Target, an aspartate/glutamate racemase family protein from Staphylococcus: MNDLKHIGILAITAPGASLTYRKLVKSAFQHPEINGHPDITLHSINYAKYKASKGKTNMGDSWSKLLKETITKLENAGAELIICPSNTPHKFYNDIIEEINVEWLHIVESSKNEILKKDYKKPLLLGTKETLISNTFEPFFKNTDVSLIKPNENEIDHINQIISDELIKDNITNDSKYFFESLIKKYRESDNIDSVILGCTELPIIIDESITDLHLVDTTQTLADYALEHAIKQ

Starting nanobody, numbered sequentially along the chain: QVQLQESGGGLVQAGGSLRLSCAGSGRLEDFHSVAWFRQAPGKEREFVSSIYMKSGFKVYRDSVKGRFTIARDNAANAVYLQMNSLKPEDTAVYYCAALDAKYLEEYWGQGTQVTVSS

A model of the two together, with the target as the first chain:
């Protein structure tokens, strides 16, 4: 296996995108059939344009245009496969994919493939409030034997508070570690969950083998791993 | 609208091989992916393998990796599942499914029986 597609990273947040870049490179060097990483181009969206698009009444059109322009820049730089390590831009995936020629690997699809490959049946989805109350993950598990489990409303609010107030600042408290340990144990007992989806880049900072022996599905890691597999030219 | 038809099932002794075929009334290469699922009596339908129709990327359930091979043949408008080193626990009805990525809709075939005797 000698040829790899040039990977383009559509970057919304710098921490998430830089982590994904490093995971992609690490996965490439650890891959038994690949000799090093492919060409990688990362485009970080202009912050002022990003802020302006969020505040508009017709945000969908403004966001979609900004994302498509960014994908075009990546394609012009040689990208043959696009990944985006943020969940929110995937709201526009279906509309954008019809208007571009370059392949875009959906972040949730990567996690679905890992869950199906590992035969996990009842994953607990953790993430930001936006991720947890949106219908982003559920359609990918329709017509499968996977039962996606989500925390209740009060738990979602508390998870989101920990992410925004502590984890984004790289601050880990014992109270928050205990909360996640207890939360996972609760759903293990009530719903027989067999795995936990870490649906944002901050969650692996606090959720690891020290607080649970359940299988962890890190969406950033699966995106990087599956992007590399998808990059192998046929 | 799209009709999928599985074929190639049958009775085989343990250690044997079978090749399943999935044919479609429409172009399979226009779908996002084509997958094989299986269902044993009294059990839930479970994932076996999938192939992305544009890239050729393949996913395998860990328990079949190395024994099963999924392949596409766009000229024949078909997706195949080559099953080697079959075991009694592979006994199931095997279903082909095609995913339309735009609507996340899956179209399913009627299934083909695979029976592996000891």

All structures and binding effects here are computed predictions, not measurements.

## Variant 1

Mutations G56->M + F57->W: predicted affinity is sharply down. In the starting CDR2, G56 grazes target Q234 and F57 rests on target Y226, E229 and H230. The variant has no reliable pose, so contacts cannot explain the drop.

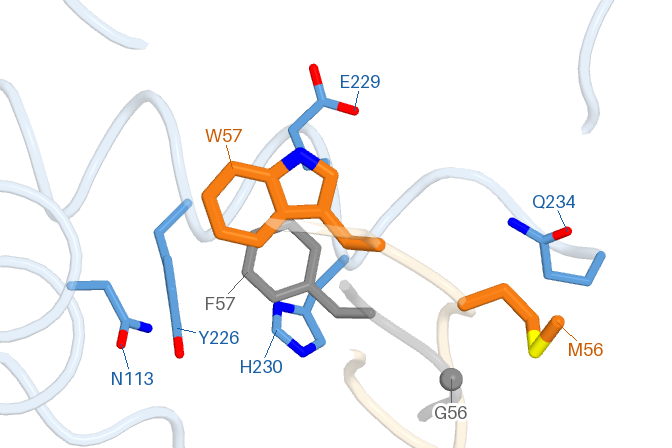
G56->M + F57->W near target Y226, E229, H230 and Q234, with old side chains gray, new ones orange and target residues blue. Each close-up shows one of several predicted models, with close polar atoms joined by dashes; the text goes by what most predictions agree on, which may be fewer bonds.

## Variant 2

Carrying Y52->W + K54->L, the modelled complex appears far less stable than the starting one. Both new CDR2 residues touch target E103, but W52 lacks the tyrosine's hydrogen bonds to target E109 and N113. Extra packing may be a poor substitute for those bonds.

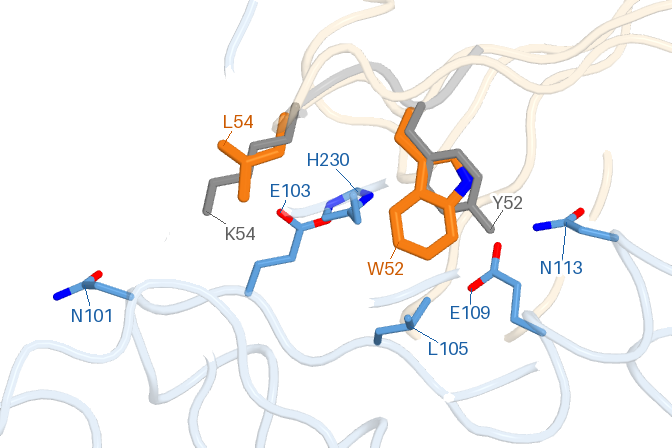
Y52->W + K54->L near target E103, E109 and N113.

## Variant 3

Y103->V is predicted to improve binding greatly and is carried forward. Neither side chain holds a steady target contact at this CDR3 position, so the contacts leave the gain unexplained.

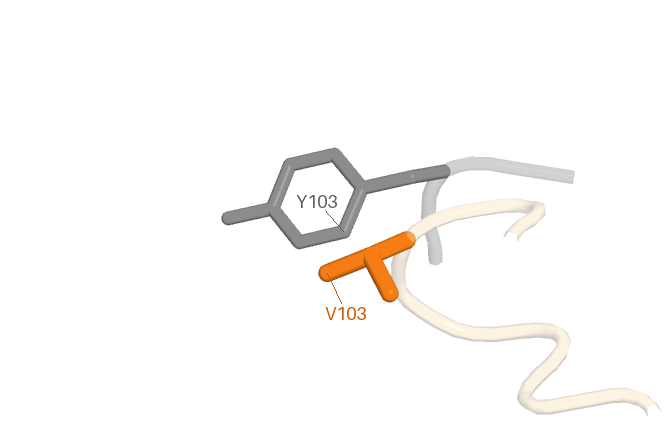
Y103->V, with no target residue close enough to draw.

## Variant 4

If we introduce Y52->N + S55->T, we expect much looser binding. Binder N52 keeps the hydrogen bond to target E109 but loses N113 and H230, while binder residue 55 moves from target H230 to E103. Releasing H230 at both positions may contribute, as may the lost salt bridge between binder D62 and target K117.

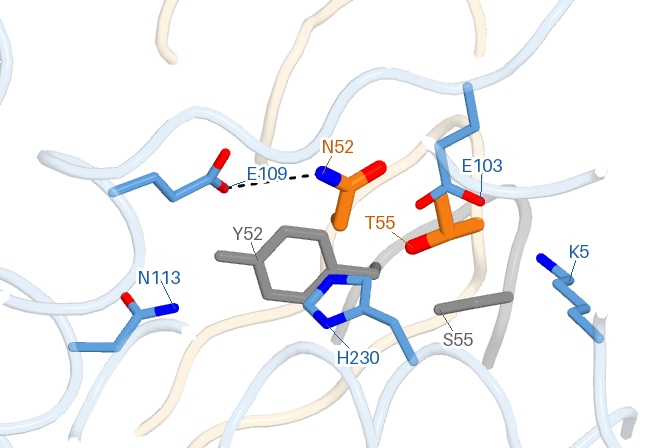
Y52->N + S55->T near target E103, E109, N113 and H230.

## Variant 5

The prediction places E106->W far below the best design so far. This CDR3 residue trades a hydrogen bond to target N143 for packing on T144. Framework R45 gains a salt bridge to target D145, but framework D62 loses its backbone hydrogen bond to target K117, suggesting that the bulky ring shifts how the binder sits.

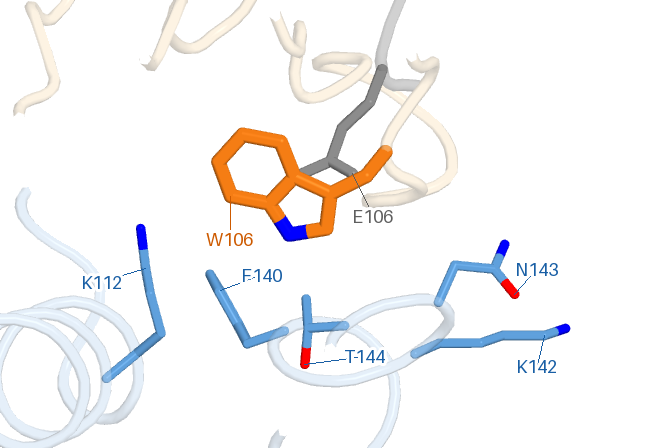
E106->W near target K142, N143 and T144.

## Variant 6

Mutations F57->A + A101->R: predicted affinity is up, and both are kept. Binder A57 still touches target E229 and H230, while binder Y52 takes over the contact with Y226. In CDR3, A101 only brushes target N94, whereas R101 lies against target Y93 and F140 and forms a salt bridge with E109. That charge pair is a plausible source of the gain, though the two mutations are not separated.

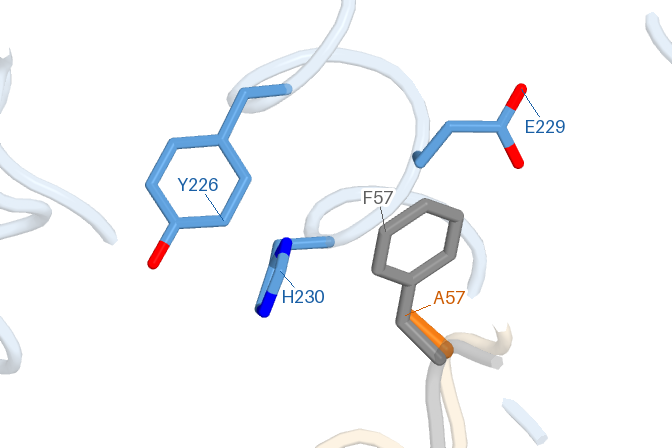
F57->A near target Y226, E229 and H230.

## Variant 7

With R101->D, the modelled complex appears less stable than the best design so far. The contacts with target Y93, F140 and E109 disappear. Aspartate is probably too short to reach the rings, and its charge cannot pair with E109.

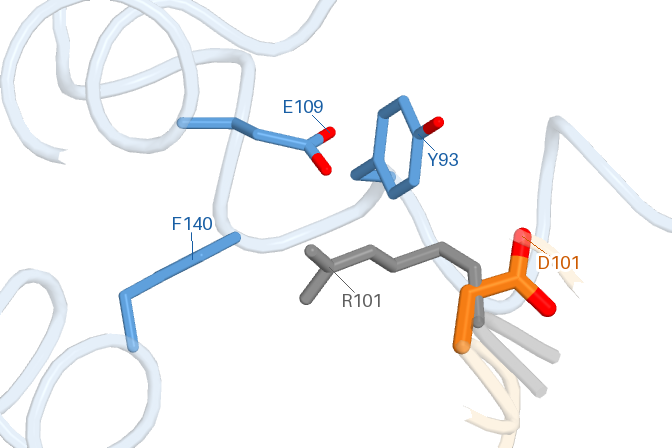
R101->D near target Y93, E109 and F140.

## Variant 8

S55->D + K102->G is predicted to weaken binding greatly. Beforehand, binder S55 touches target H230 and binder K102 touches target E98. The variant cannot be placed with confidence, so the cause stays open.

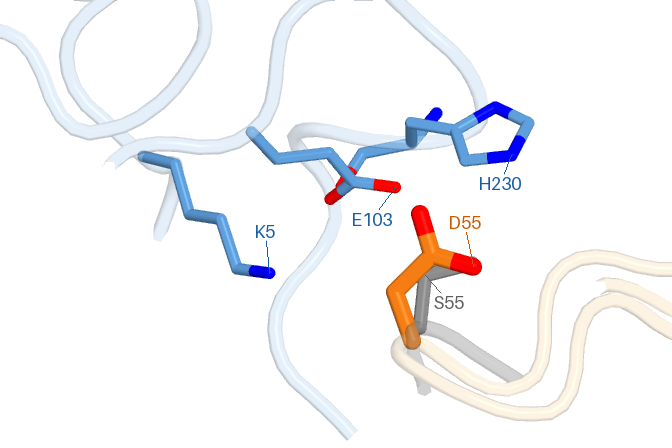
S55->D laid onto the earlier design's pose, near target K5, E103 and H230.

## Variant 9

If we introduce Y52->I + L104->S, we expect far looser binding. Binder I52 retains only target H230, and its side chain cannot hydrogen-bond to E109 or N113. Binder residue 104 merely skims target K142 either way, which makes position 52 the likelier cause.

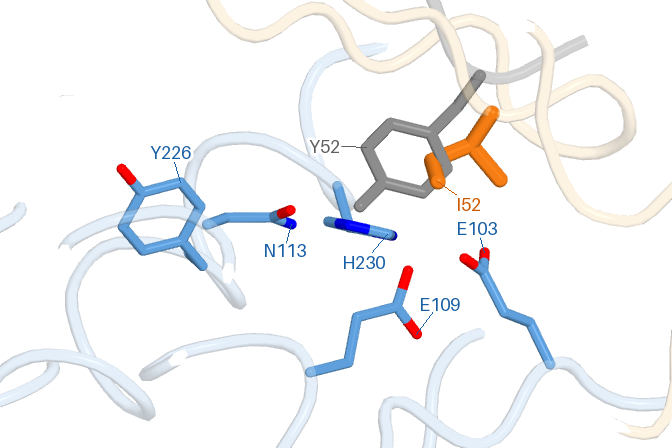
Y52->I near target E109, N113, Y226 and H230.

## Variant 10

The calculation puts G56->L + K102->W below the best design so far. Binder L56 settles against target Q234, binder W102 leaves target E98 for Y93 and I97, and binder Y52 loses target Y226. The added hydrophobic contact may not repay the loss of a positive charge beside E98.

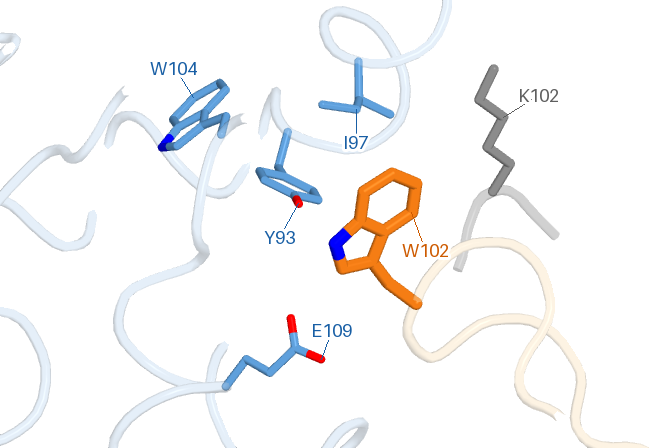
K102->W near target Y93 and I97, with the old binder laid onto the new pose.

## Variant 11

Mutations G56->P + R101->Y: predicted affinity is down. Binder P56 meets target I232 and Q234, while binder Y101 keeps target Y93 but loses F140 and the E109 salt bridge. The missing charge fits the result for R101->D, although proline may also strain CDR2.

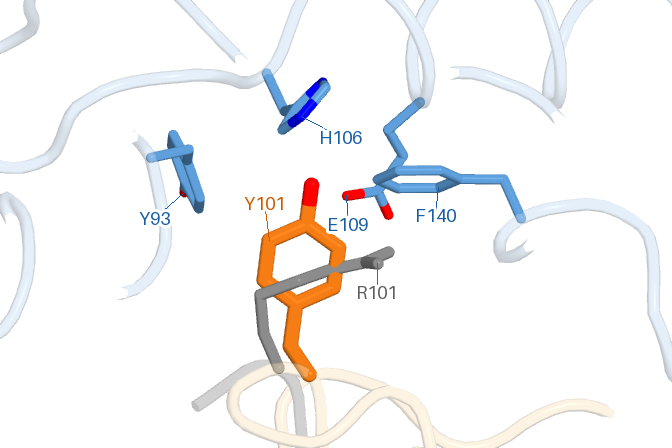
R101->Y near target Y93, E109 and F140.

## Variant 12

Carrying H32->N + K102->R, the modelled complex appears about as stable as the best design so far, and neither mutation is kept. N32 in CDR1 still hydrogen-bonds to target E109, and binder R102 still touches target E98. Both seem to preserve the relevant chemistry.

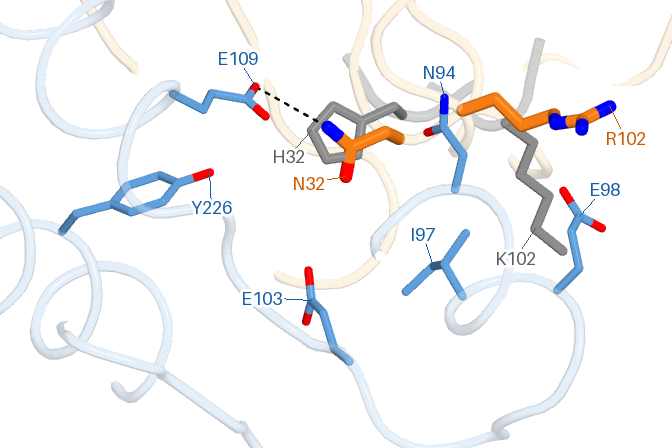
H32->N + K102->R near target E98 and E109.

## Variant 13

L104->R is predicted to leave binding about unchanged and is not kept. In place of a glancing contact with target K142, arginine gains packing on F140 and a salt bridge to E109. However, it sits near the positive target K112, and binder H32 loses its hold on E109, so the effects may cancel.

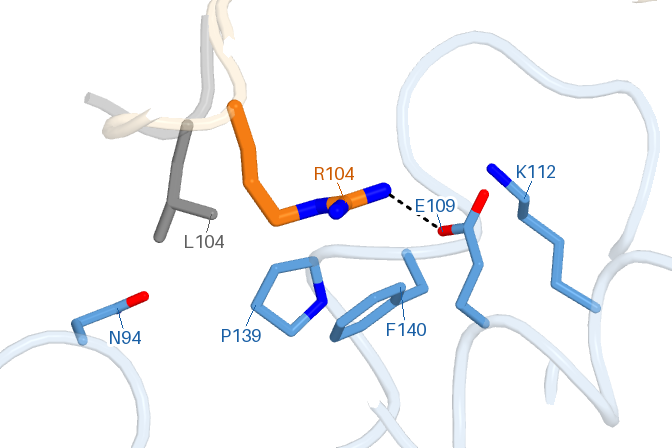
L104->R near target E109, K112 and F140.

## Variant 14

If we introduce S55->N + V59->K, we expect much looser binding. In the best design so far, these CDR2 residues rest on target H230 and N113, respectively. No dependable pose emerges to show which mutation does the damage.

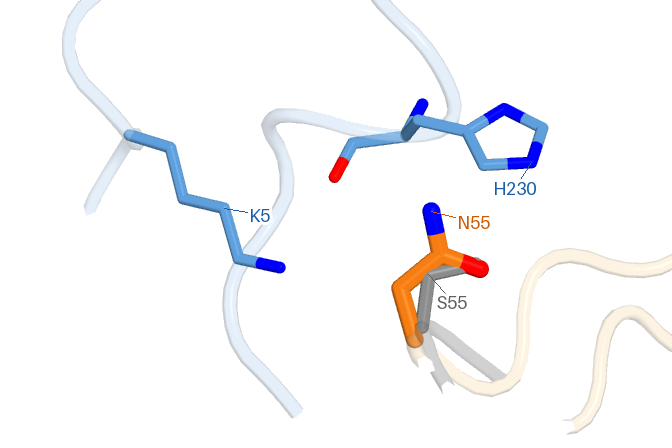
S55->N laid onto the earlier design's pose, near target K5 and H230.

## Variant 15

The prediction places H32->R + K54->R above the best design so far, and both are kept. Binder R32 replaces histidine's hydrogen bond to target E109 with a salt bridge, and hydrogen-bonds to target Y93 and the W104 backbone. Where K54 hardly reaches the target, R54 hydrogen-bonds to the backbone of target N101 and lies against E103. Arginine's reach and multiple donors probably suit this acidic patch, though neither mutation is tested alone.

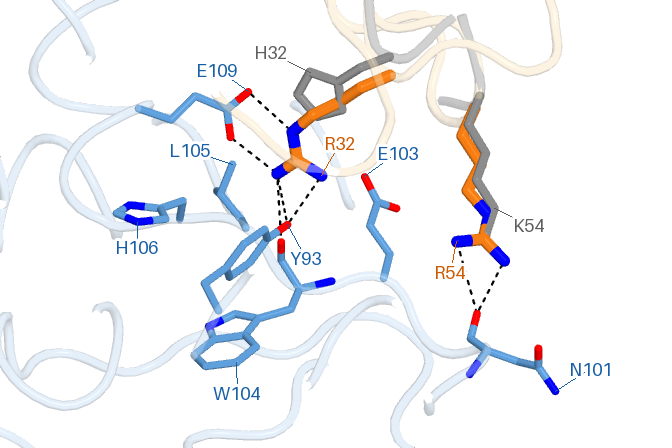
H32->R + K54->R near target Y93, N101, E103, W104 and E109.

## Variant 16

Mutation L104->I: predicted affinity is essentially flat, so leucine stays. Isoleucine keeps the contact with target P139 and drops F140, apparently at little cost.

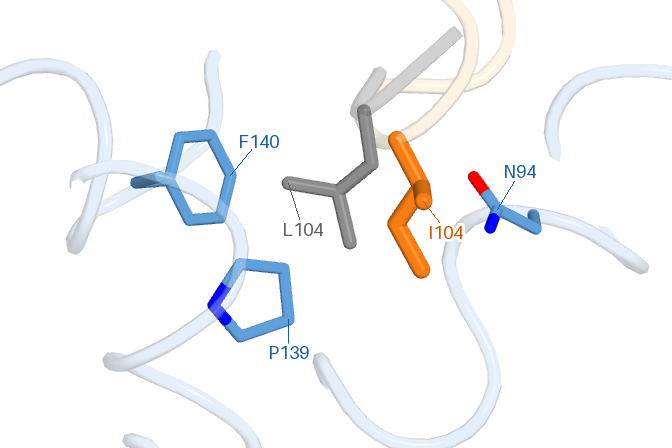
L104->I near target P139 and F140.

## What the predictions favor

The best design overall is variant 15, which carries H32->R + K54->R + F57->A + A101->R + Y103->V. It has a confidently modelled interface and is predicted to bind far better than the start.

Final sequence: QVQLQESGGGLVQAGGSLRLSCAGSGRLEDFRSVAWFRQAPGKEREFVSSIYMRSGAKVYRDSVKGRFTIARDNAANAVYLQMNSLKPEDTAVYYCAALDRKVLEEYWGQGTQVTVSS

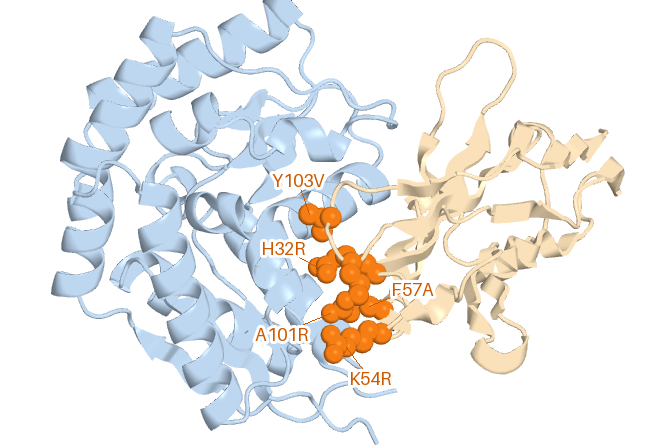
The whole final complex, with the target pale blue, the binder pale orange and side chains that differ from the start as orange spheres.

The predictions favor long, positive side chains facing target E98, E103 and E109: arginine at binder positions 32 and 54, and lysine or arginine at 102. Arginine also outperforms aspartate at binder 101, although its earlier contacts are not among those seen in the final model. Another arginine at 104 brings no net gain.

At binder 52 they favor tyrosine, which hydrogen-bonds to target E109 and N113 while resting on H230, followed by the small residues S55, G56 and A57. In CDR3 they favor moderate hydrophobic side chains: V103, which ends up against target Y93 and F140, and leucine or isoleucine at 104 against target P139. Binder E106 supplies a hydrogen bond to target N143. The untested framework also carries part of the interface, with F47 on target L116, R61 paired with target D119, and D62 paired with target K117 and K118.

The predictions disfavor tyrosine at binder 103, tryptophan at 106 and loss of the positive charge at 101 or 102. They also disfavor every variant that replaces binder Y52, S55, G56 or V59. For those four positions and for 102, the evidence comes only from paired mutations, so the cost of each alone is uncertain.